# Editing an antibody against the protein component of ribonuclease P

Our target was the protein component of ribonuclease P from Actinomycetota: MIGRIPRRVGFAPFRASRVVRESSLSLRLVTDPAAGGVRVAFSTPKRIGSAVERNRTRRRLRELMRARAERLPHGWYLLQADVGSVDNDWGQLGTTLDRALERALRVSAKPVDATIHETASPV

Our starting binder was this antibody Fv: VH: EVQLVESGPGLVQPSQSLSITCTVSGFSLSSYSIHWVRQSPGKGLEWLGVIYANGSASYNAAFISRLSITKDNSKSQVFFKMNSLQPNDTAVYYCDREDQEYYYIDYWGQGTLVTVSA VL: DVLMTQSPLSLPVSLGDQASISCRSSQTLLASDGSDYLEWYLQKPGQSPKLLIYKASNRGYGVPDRFSGSGSGTDFTLKISRVEAEDLGVYYCFQSLFLTKTFGGGTKLEIK

Computed backbone of the complex, before any changes:
């Protein structure tokens, strides 16, 4: 079972998170037992397609996350559909989500010190 | 000298729970993810789950209903618990360390044999 | 879940022969970072498995250069240019890209 991110929480958990980009999906993940479950927000920006296409994609992503929730850690998940996602079939979307989840779990698990300079490296 | 040592009960009765403790040395559990893998004659190597450095866990879909992985960083111990064992759960159980950079399993425990009575 | 199929199941060789082991995945293991998340492990008799190859083609620390990995996507090959007695055992491929990780069924390298 997945839950919604409460309005009072908003997007604050994601401020220091890193984005994982995997093909037609982007994911931010912050593990937190205090979330009380797998709490998901879905983003389907206008650039990916029509309102009908965006709504269908959001519904498919919700169902794919629901199917995975029991094996995922509690926390905050921001799942964004990117260009190309509306053209993925169910299998492609599920495969892409699994890759995004695994990479995000590894990224969120790293010690903060190990991850702090990816964008600020000396040239 | 990185080491992982599994300590389990050896023999388990059908329908009982299995508890295995993995004790690690030579590294910090707060910095490394630990995988659990088992090996049986019928199924070879099976990946069971992982506990990440930050204490979150992920599981093989086939085992999620009966498997729990937790740890205590201060004791350098990882705890594996699996419920409702049956004879086909007889296997050697391993705890394994994941490399921080490339995510392959770089160190394996010696394994502990768990036999479930027929 | 991702199915990993190895062939052959058993590979009898003479010492000094070249050996070639195949691994096929039911889904591409090539991630958007450009890496294939495919490893090879060797389990010698009476021992725990040990890493040989990571990211499809990179030798692990201390692994002899007679071992080479190749392939990308769904088809992968491990080659041993000149088999030595210490190379005998069971070889496993492993994918670590998906949420549930999976091993291949193993290939036993043994003396003719």
């Amino acid at each position: 079972m997945i839950g919604r991110i409460p309005r009072r929480v908003g997007f604050a958990p994601f401020r220091a998170s890193r984005v994982v980009r995997e093909s037609s999906l982007s994911l931010r993940l912050v593990t937190d037992p205090a979330a009380g479950g797998v709490r998901v927000a879905f983003s389907t920006p206008k650039r990916i397609g029509s309102a009908v296409e965006r709504n269908r994609t959001r519904r498919r992503l919700r169902e794919l996350m629901r199917a995975r929730a029991e094996r995922l850690p509690h926390g905050w998940y921001l799942l964004q559909a990117d260009v190309g996602s509306v053209d993925n079939d169910w299998g492609q979307l599920g495969t892409t989500l699994d890759r995004a989840l695994e990479r995000a779990l590894r990224v969120s698990a790293k010690p903060v010190d190990a991850t702090i300079h990816e964008t600020a490296s000396p040239v | 000298e990185v080491q992982l040592v599994e300590s389990g009960p050896g023999l388990v009765q059908p329908s009982q729970s299995l508890s295995i403790t993995c004790t690690v040395s030579g590294f910090s559990l707060s910095s490394y993810s630990i995988h659990w893998v088992r090996q049986s004659p019928g199924k070879g190597l099976e990946w069971l789950g992982v506990i990440y450095a930050n204490g979150s866990a992920s599981y093989n879909a086939a085992f999620i209903s009966r498997l729990s992985i937790t740890k205590d960083n201060s004791k350098s111990q990882v705890f594996f618990k699996m419920n409702s064992l049956q004879p086909n759960d007889t296997a050697v159980y391993y705890c394994d360390r994941e490399d921080q950079e490339y995510y392959y399993i770089d160190y394996w425990g010696q394994g502990t044999l768990v036999t479930v009575s027929a | 879940d991702v199915l990993m199929t190895q062939s052959p199941l058993s590979l009898p060789v003479s010492l000094g022969d070249q050996a070639s082991i195949s691994c096929r995945s039911s889904q591409t293991l090539l991630a958007s970072d450009g890496s294939d998340y495919l490893e090879w492990y060797l389990q010698k008799p009476g021992q725990s498995p040990k890493l040989l190859i990571y990211k499809a083609s990179n030798r692990g620390y201390g692994v002899p250069d007679r071992f080479s990995g190749s392939g990308s996507g769904t088809d992968f090959t491990l080659k041993i240019s000149r088999v030595e007695a210490e190379d005998l055992g069971v070889y496993y491929c492993f994918q670590s890209l998906f949420l549930t990780k999976t091993f291949g069924g193993g290939t036993k390298l043994e003396i003719k």

The site lay mainly on two helical stretches of the target, one carrying R68, E70 and R71, the other running from T95 to R106. Around them were strand residues E22 and T31 and loop residues L72 and P73. Notice how many arginines that includes.

I'll mark the antibody's heavy and light chains H: and L:, numbering each sequentially, and leave target residues unprefixed. Every structure and every verdict on binding was a prediction from a modeled interface, with nothing measured.

## 1. H:Y52→G

We began in CDR-H2, where the ring of H:Y52 rested against L105 and A109. The calculation strongly disfavored glycine, and no reliable pose emerged. Glycine has no side chain, so the likely cost was the lost cover over that nonpolar patch.

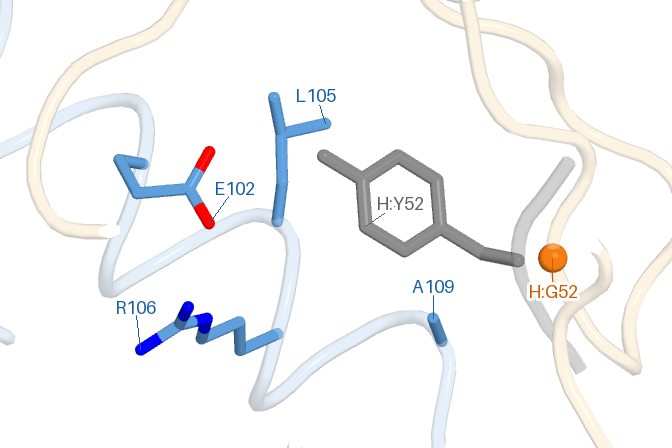
H:Y52→G beside E102, L105, R106 and A109, with the old side chain gray, the new residue orange and target residues blue. Throughout, dashed lines are the polar contacts of just the one model drawn; the text counts only contacts that most of the models share.

## 2. L:K101→Y

In CDR-L3, L:K101 formed a salt bridge with E102, though it also sat near the like charge of R106. Tyrosine was heavily disfavored and left the pose uncertain. Presumably the salt bridge was worth more than any relief from repulsion.

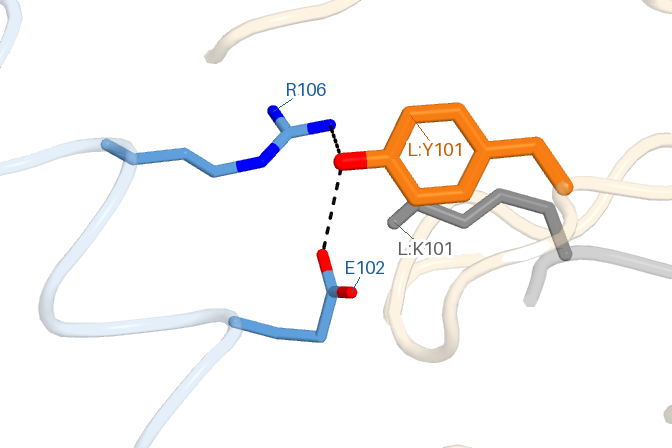
L:K101→Y near E102 and R106.

## 3. H:Y59→K

Back in CDR-H2, H:Y59 only grazed R71. The calculation favored lysine, and this mutant became the best design so far. H:K59 made a backbone-to-backbone hydrogen bond with R71. Since that bond did not use the lysine's charge, the edit may have helped by letting the main chain settle closer.

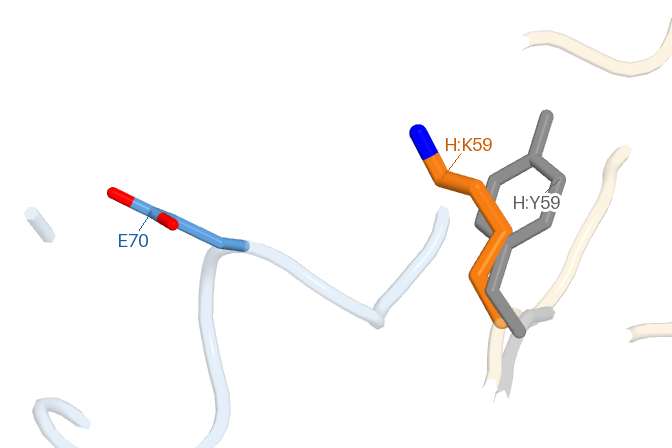
H:Y59→K shown with E70.

## 4. H:A57→I + H:K59→W

H:A57 lay at the fringe of R71, L72 and P73, while H:K59 held its backbone bond to R71. This pair was disfavored, so we kept the lysine design. Isoleucine remained just as peripheral, and tryptophan leaned on R71 in place of the bond. Hydrogen bonds appeared elsewhere, including H:Y52 to E102, but apparently did not compensate. We could not separate the two edits.

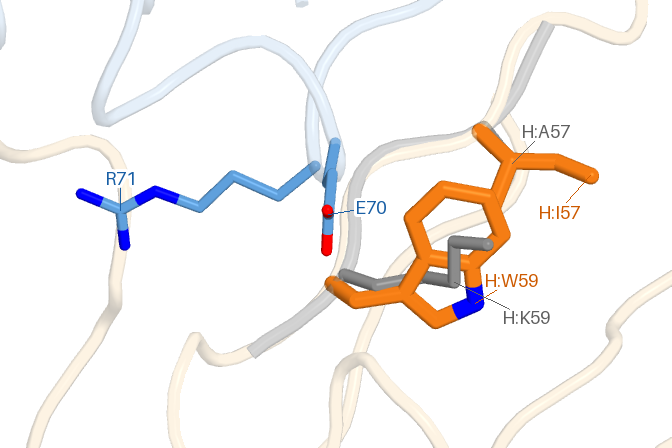
H:A57→I + H:K59→W near E70 and R71.

## 5. L:T28→S

By now L:T28, in CDR-L1, only brushed R99. The calculation was indifferent to serine, and threonine stayed. Serine had no lasting target contact, while L:L99 gained L101 and L:F98 lost D98. This edge position seemed to contribute little.

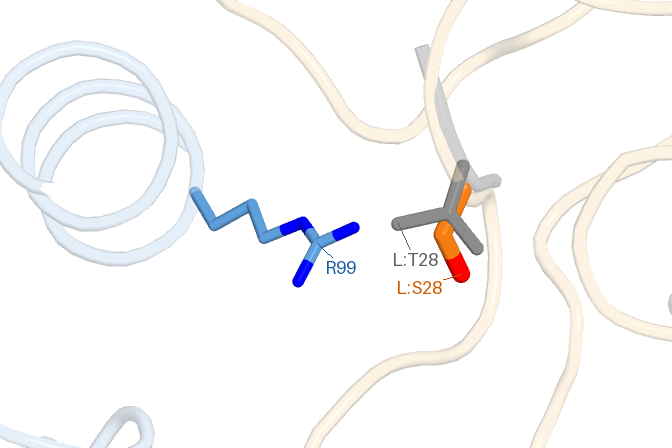
L:T28→S beside R99.

## 6. H:A53→K

H:A53, in CDR-H2, made only a glancing contact with A109. Lysine was strongly favored, giving us a new best design so far. It hydrogen-bonded to the backbone of R106, and the pose shifted. H:Y52 now met R106 and H:N54 met S108, although H:Y103 lost its bond to K110.

Why would lysine suit such a basic target? Backbone carbonyls near the end of a helix can welcome a positive donor. That may have helped here, but so may the repositioning as a whole.

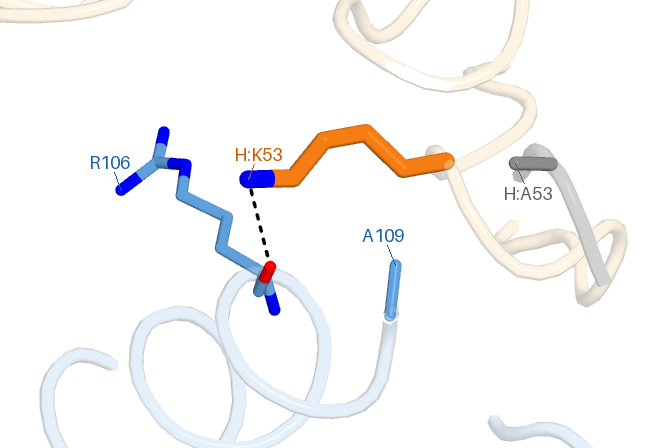
H:A53→K near R106 and A109.

## 7. H:Y103→K + L:S32→H

H:Y103, in CDR-H3, lay against R106, and L:S32, in CDR-L1, hydrogen-bonded to E22. Together the edits were sharply disfavored and were dropped. The pose moved, and neither new residue kept a stable contact. Lysine may have been repelled by the arginines, or histidine may have fitted poorly where serine had been.

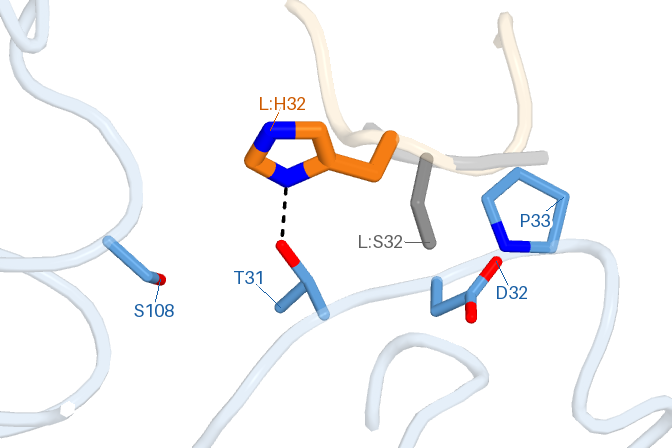
L:S32→H with T31, D32, P33 and S108, the old binder laid onto the new pose.

## 8. H:N54→R

H:N54, in CDR-H2, hydrogen-bonded to T31 and touched S108. The calculation came down hard against arginine. The longer side chain lay on V107 and A109 instead, and neighboring H:S56 lost T31 as well. A large cation probably could not fit there without disturbing the loop.

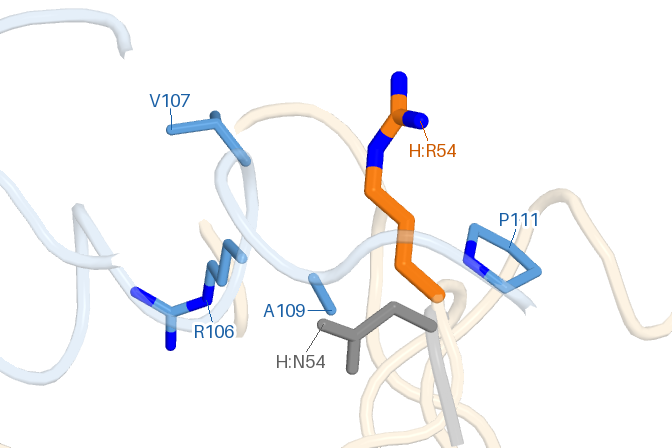
H:N54→R with R106, V107, A109 and P111, the old binder laid onto the new pose.

## 9. H:S58→D + L:K101→N

H:S58, in CDR-H2, bonded to the backbone of R71, and L:K101 paired with E102. This mutant was strongly disfavored, with no trustworthy pose. Aspartate cannot normally donate a hydrogen bond to a carbonyl, and asparagine cannot form a salt bridge. Either could have mattered, though the result echoed our earlier removal of L:K101.

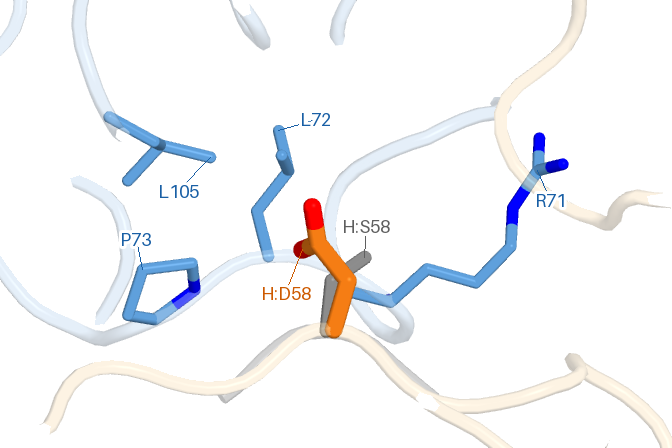
H:S58→D with R71, L72, P73 and L105, the mutant laid onto the earlier design's pose.

## 10. L:S32→K + L:Y37→D

Both positions were in CDR-L1, where L:S32 bonded to E22 and L:Y37 both lay against R99 and hydrogen-bonded to it. On paper, each new charge had an opposite partner, yet the pair was heavily disfavored. Aspartate did form a salt bridge with R99, but lysine settled against S23 instead of pairing with E22. One salt bridge apparently could not replace the ring's contact and the serine's bond.

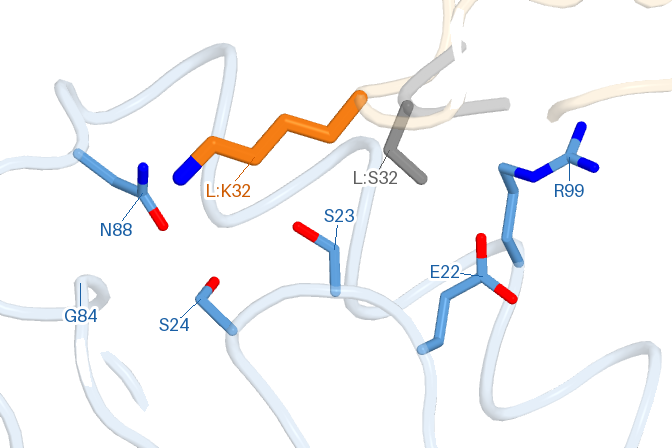
L:S32→K among E22, S23, S24, G84, N88 and R99.

## 11. H:N54→P + H:Y103→E

H:N54 still engaged T31 and S108, and H:Y103 rested on R106. The calculation saw little difference, so neither edit was carried forward. Proline gave up the T31 bond and touched R106. Glutamate formed salt bridges with R99 and R106, but sat near the like charge of E102, and L:D33 lost its bridge to R99. Gains and losses may have canceled.

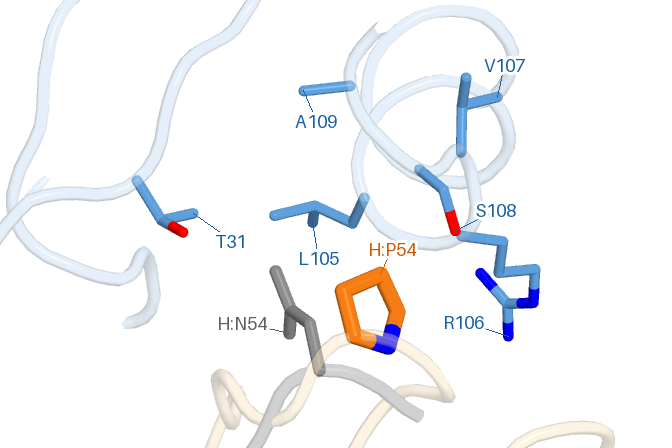
H:N54→P among T31, L105, R106, V107, S108 and A109.

## 12. H:Y103→E + L:F98→Q

Here glutamate again replaced the tyrosine on R106, while glutamine replaced L:F98, which lay on T95 from CDR-L3. This combination was favored, and both edits entered the best design so far. H:E103 kept contact with R106 and formed a salt bridge with R99, as L:D33 lost its own. Glutamine merely skimmed D98 and E102. An acid between two arginines is an appealing explanation, but glutamate was never tested alone, so the credit belonged to the pair.

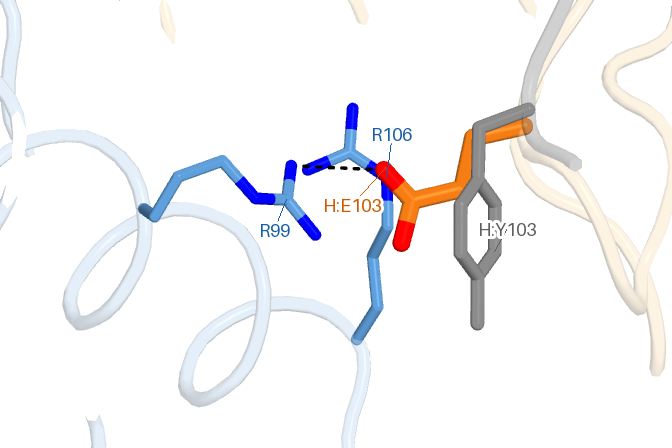
H:Y103→E beside R99 and R106.

## 13. H:Y52→L + L:L97→M

H:Y52 now covered L105 and R106, and L:L97, in CDR-L3, sat against T95 and R99. The calculation strongly disfavored this mutant. Methionine kept the same partners, whereas leucine held L105 but traded R106 for A109. I would suspect the missing ring, since aromatic faces pair well with arginine, although methionine could have contributed.

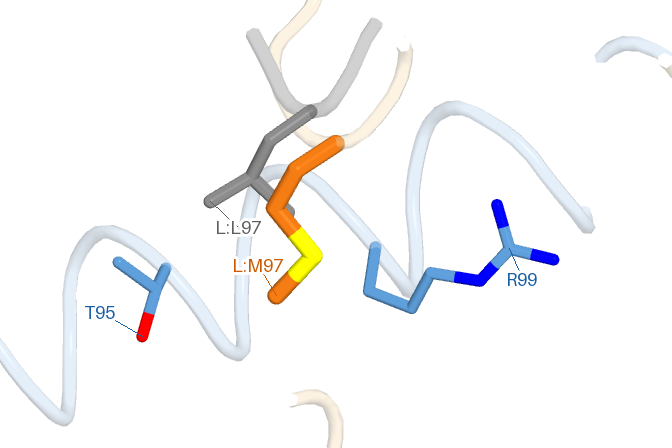
L:L97→M beside T95 and R99.

## 14. H:E98→L

From CDR-H3, H:E98 formed a salt bridge with R106. Leucine was disfavored by a wide margin. It hardly reached R106, and L:A31 lost contact with R99. New hydrogen bonds from H:Y52 to E102 and L:T100 to R71 did not rescue it, which suggested that R106 needed its acidic partner.

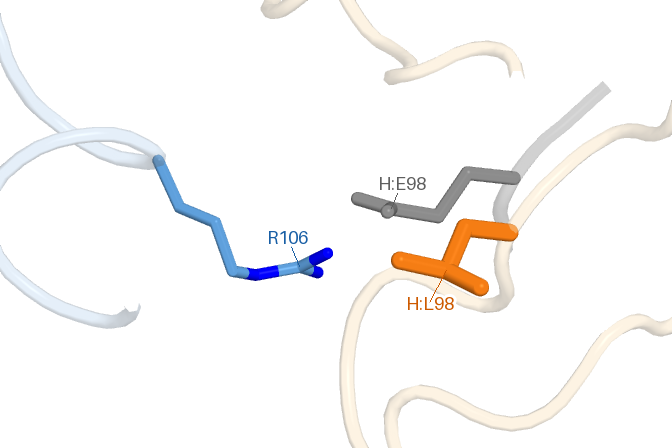
H:E98→L beside R106.

## 15. H:S56→N

H:S56, in CDR-H2, nestled against T31 and P73. Asparagine was disfavored, and we kept serine. The amide bonded to S108 and the backbone of L105, but the bonds from H:N54 to T31 and from H:S58 to R71 disappeared. The larger residue seemed to draw the loop away from its established partners.

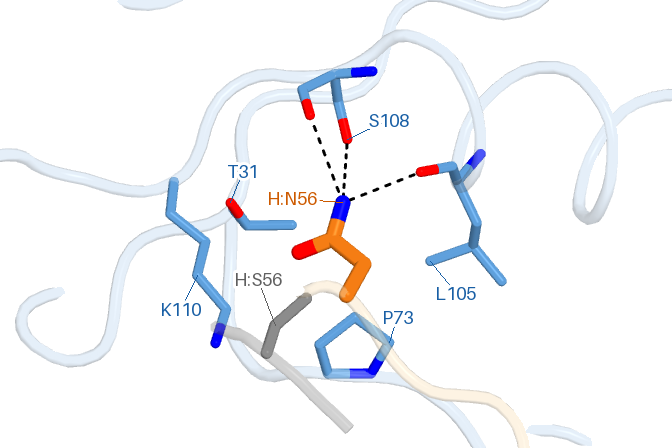
H:S56→N among T31, P73, L105, S108 and K110.

## 16. H:Y52→W

We returned to the tyrosine covering L105 and R106. Tryptophan was neither favored nor disfavored, so tyrosine remained. The larger ring kept both partners and added E102, while H:S58 lost its bond to R71. Set beside glycine and leucine, this suggested that an aromatic face mattered more than tyrosine's hydroxyl.

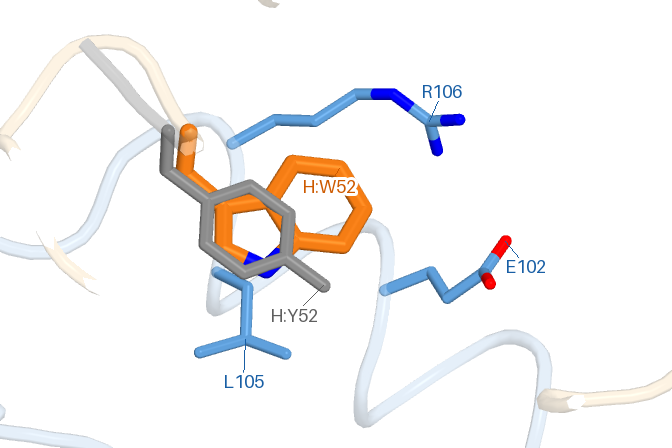
H:Y52→W beside E102, L105 and R106.

## 17. H:K53→F

In the best design so far, H:K53 made only light contact with R106. Phenylalanine was strongly disfavored by the calculation, even though it lay against A109, K110 and P111. The contacts did not explain that loss well. With alanine also having fared far worse than lysine, a flexible, positive side chain seemed to suit this position.

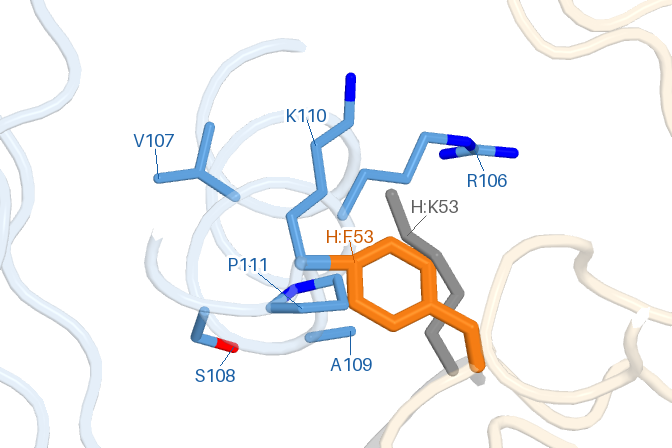
H:K53→F among R106, V107, S108, A109, K110 and P111.

## What this target wants

The overall best was mutant 12, carrying H:A53→K + H:Y59→K + H:Y103→E + L:F98→Q. It was strongly favored over the start, with a confidently predicted interface.

Its sequence was: VH: EVQLVESGPGLVQPSQSLSITCTVSGFSLSSYSIHWVRQSPGKGLEWLGVIYKNGSASKNAAFISRLSITKDNSKSQVFFKMNSLQPNDTAVYYCDREDQEYEYIDYWGQGTLVTVSA VL: DVLMTQSPLSLPVSLGDQASISCRSSQTLLASDGSDYLEWYLQKPGQSPKLLIYKASNRGYGVPDRFSGSGSGTDFTLKISRVEAEDLGVYYCFQSLQLTKTFGGGTKLEIK

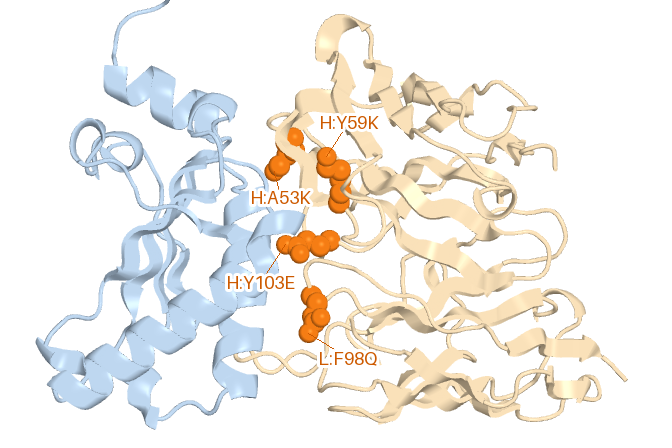
The whole final complex, with the target pale blue, the binder pale orange and side chains that differ from the start as orange spheres.

So what should you take away? The predictions favored matching the charges along the helix bearing R99, E102 and R106. That meant an acid at H:98 for R106 and lysine at L:101 for E102. Glutamate at H:103 for R99 was favored when accompanied by glutamine at L:98.

They also favored an aromatic ring at H:52 over L105 and R106, and lysines at H:53 and H:59. Compact polar residues at H:54, H:56 and H:58 held T31, P73 and the R71 backbone. In the light chain, L:S32 bonded to E22 and L:Y37 to R99, while L:L97 and L:L99 supplied nonpolar contact, the latter reaching R68, L72 and L101.

The calculation disfavored removing the H:52 ring, neutralizing H:E98 or L:K101, and enlarging H:54 or H:56. Mutants with a larger residue at L:32 also lost, though always alongside another edit. New contacts were seldom favored when they displaced the ones already holding the interface together.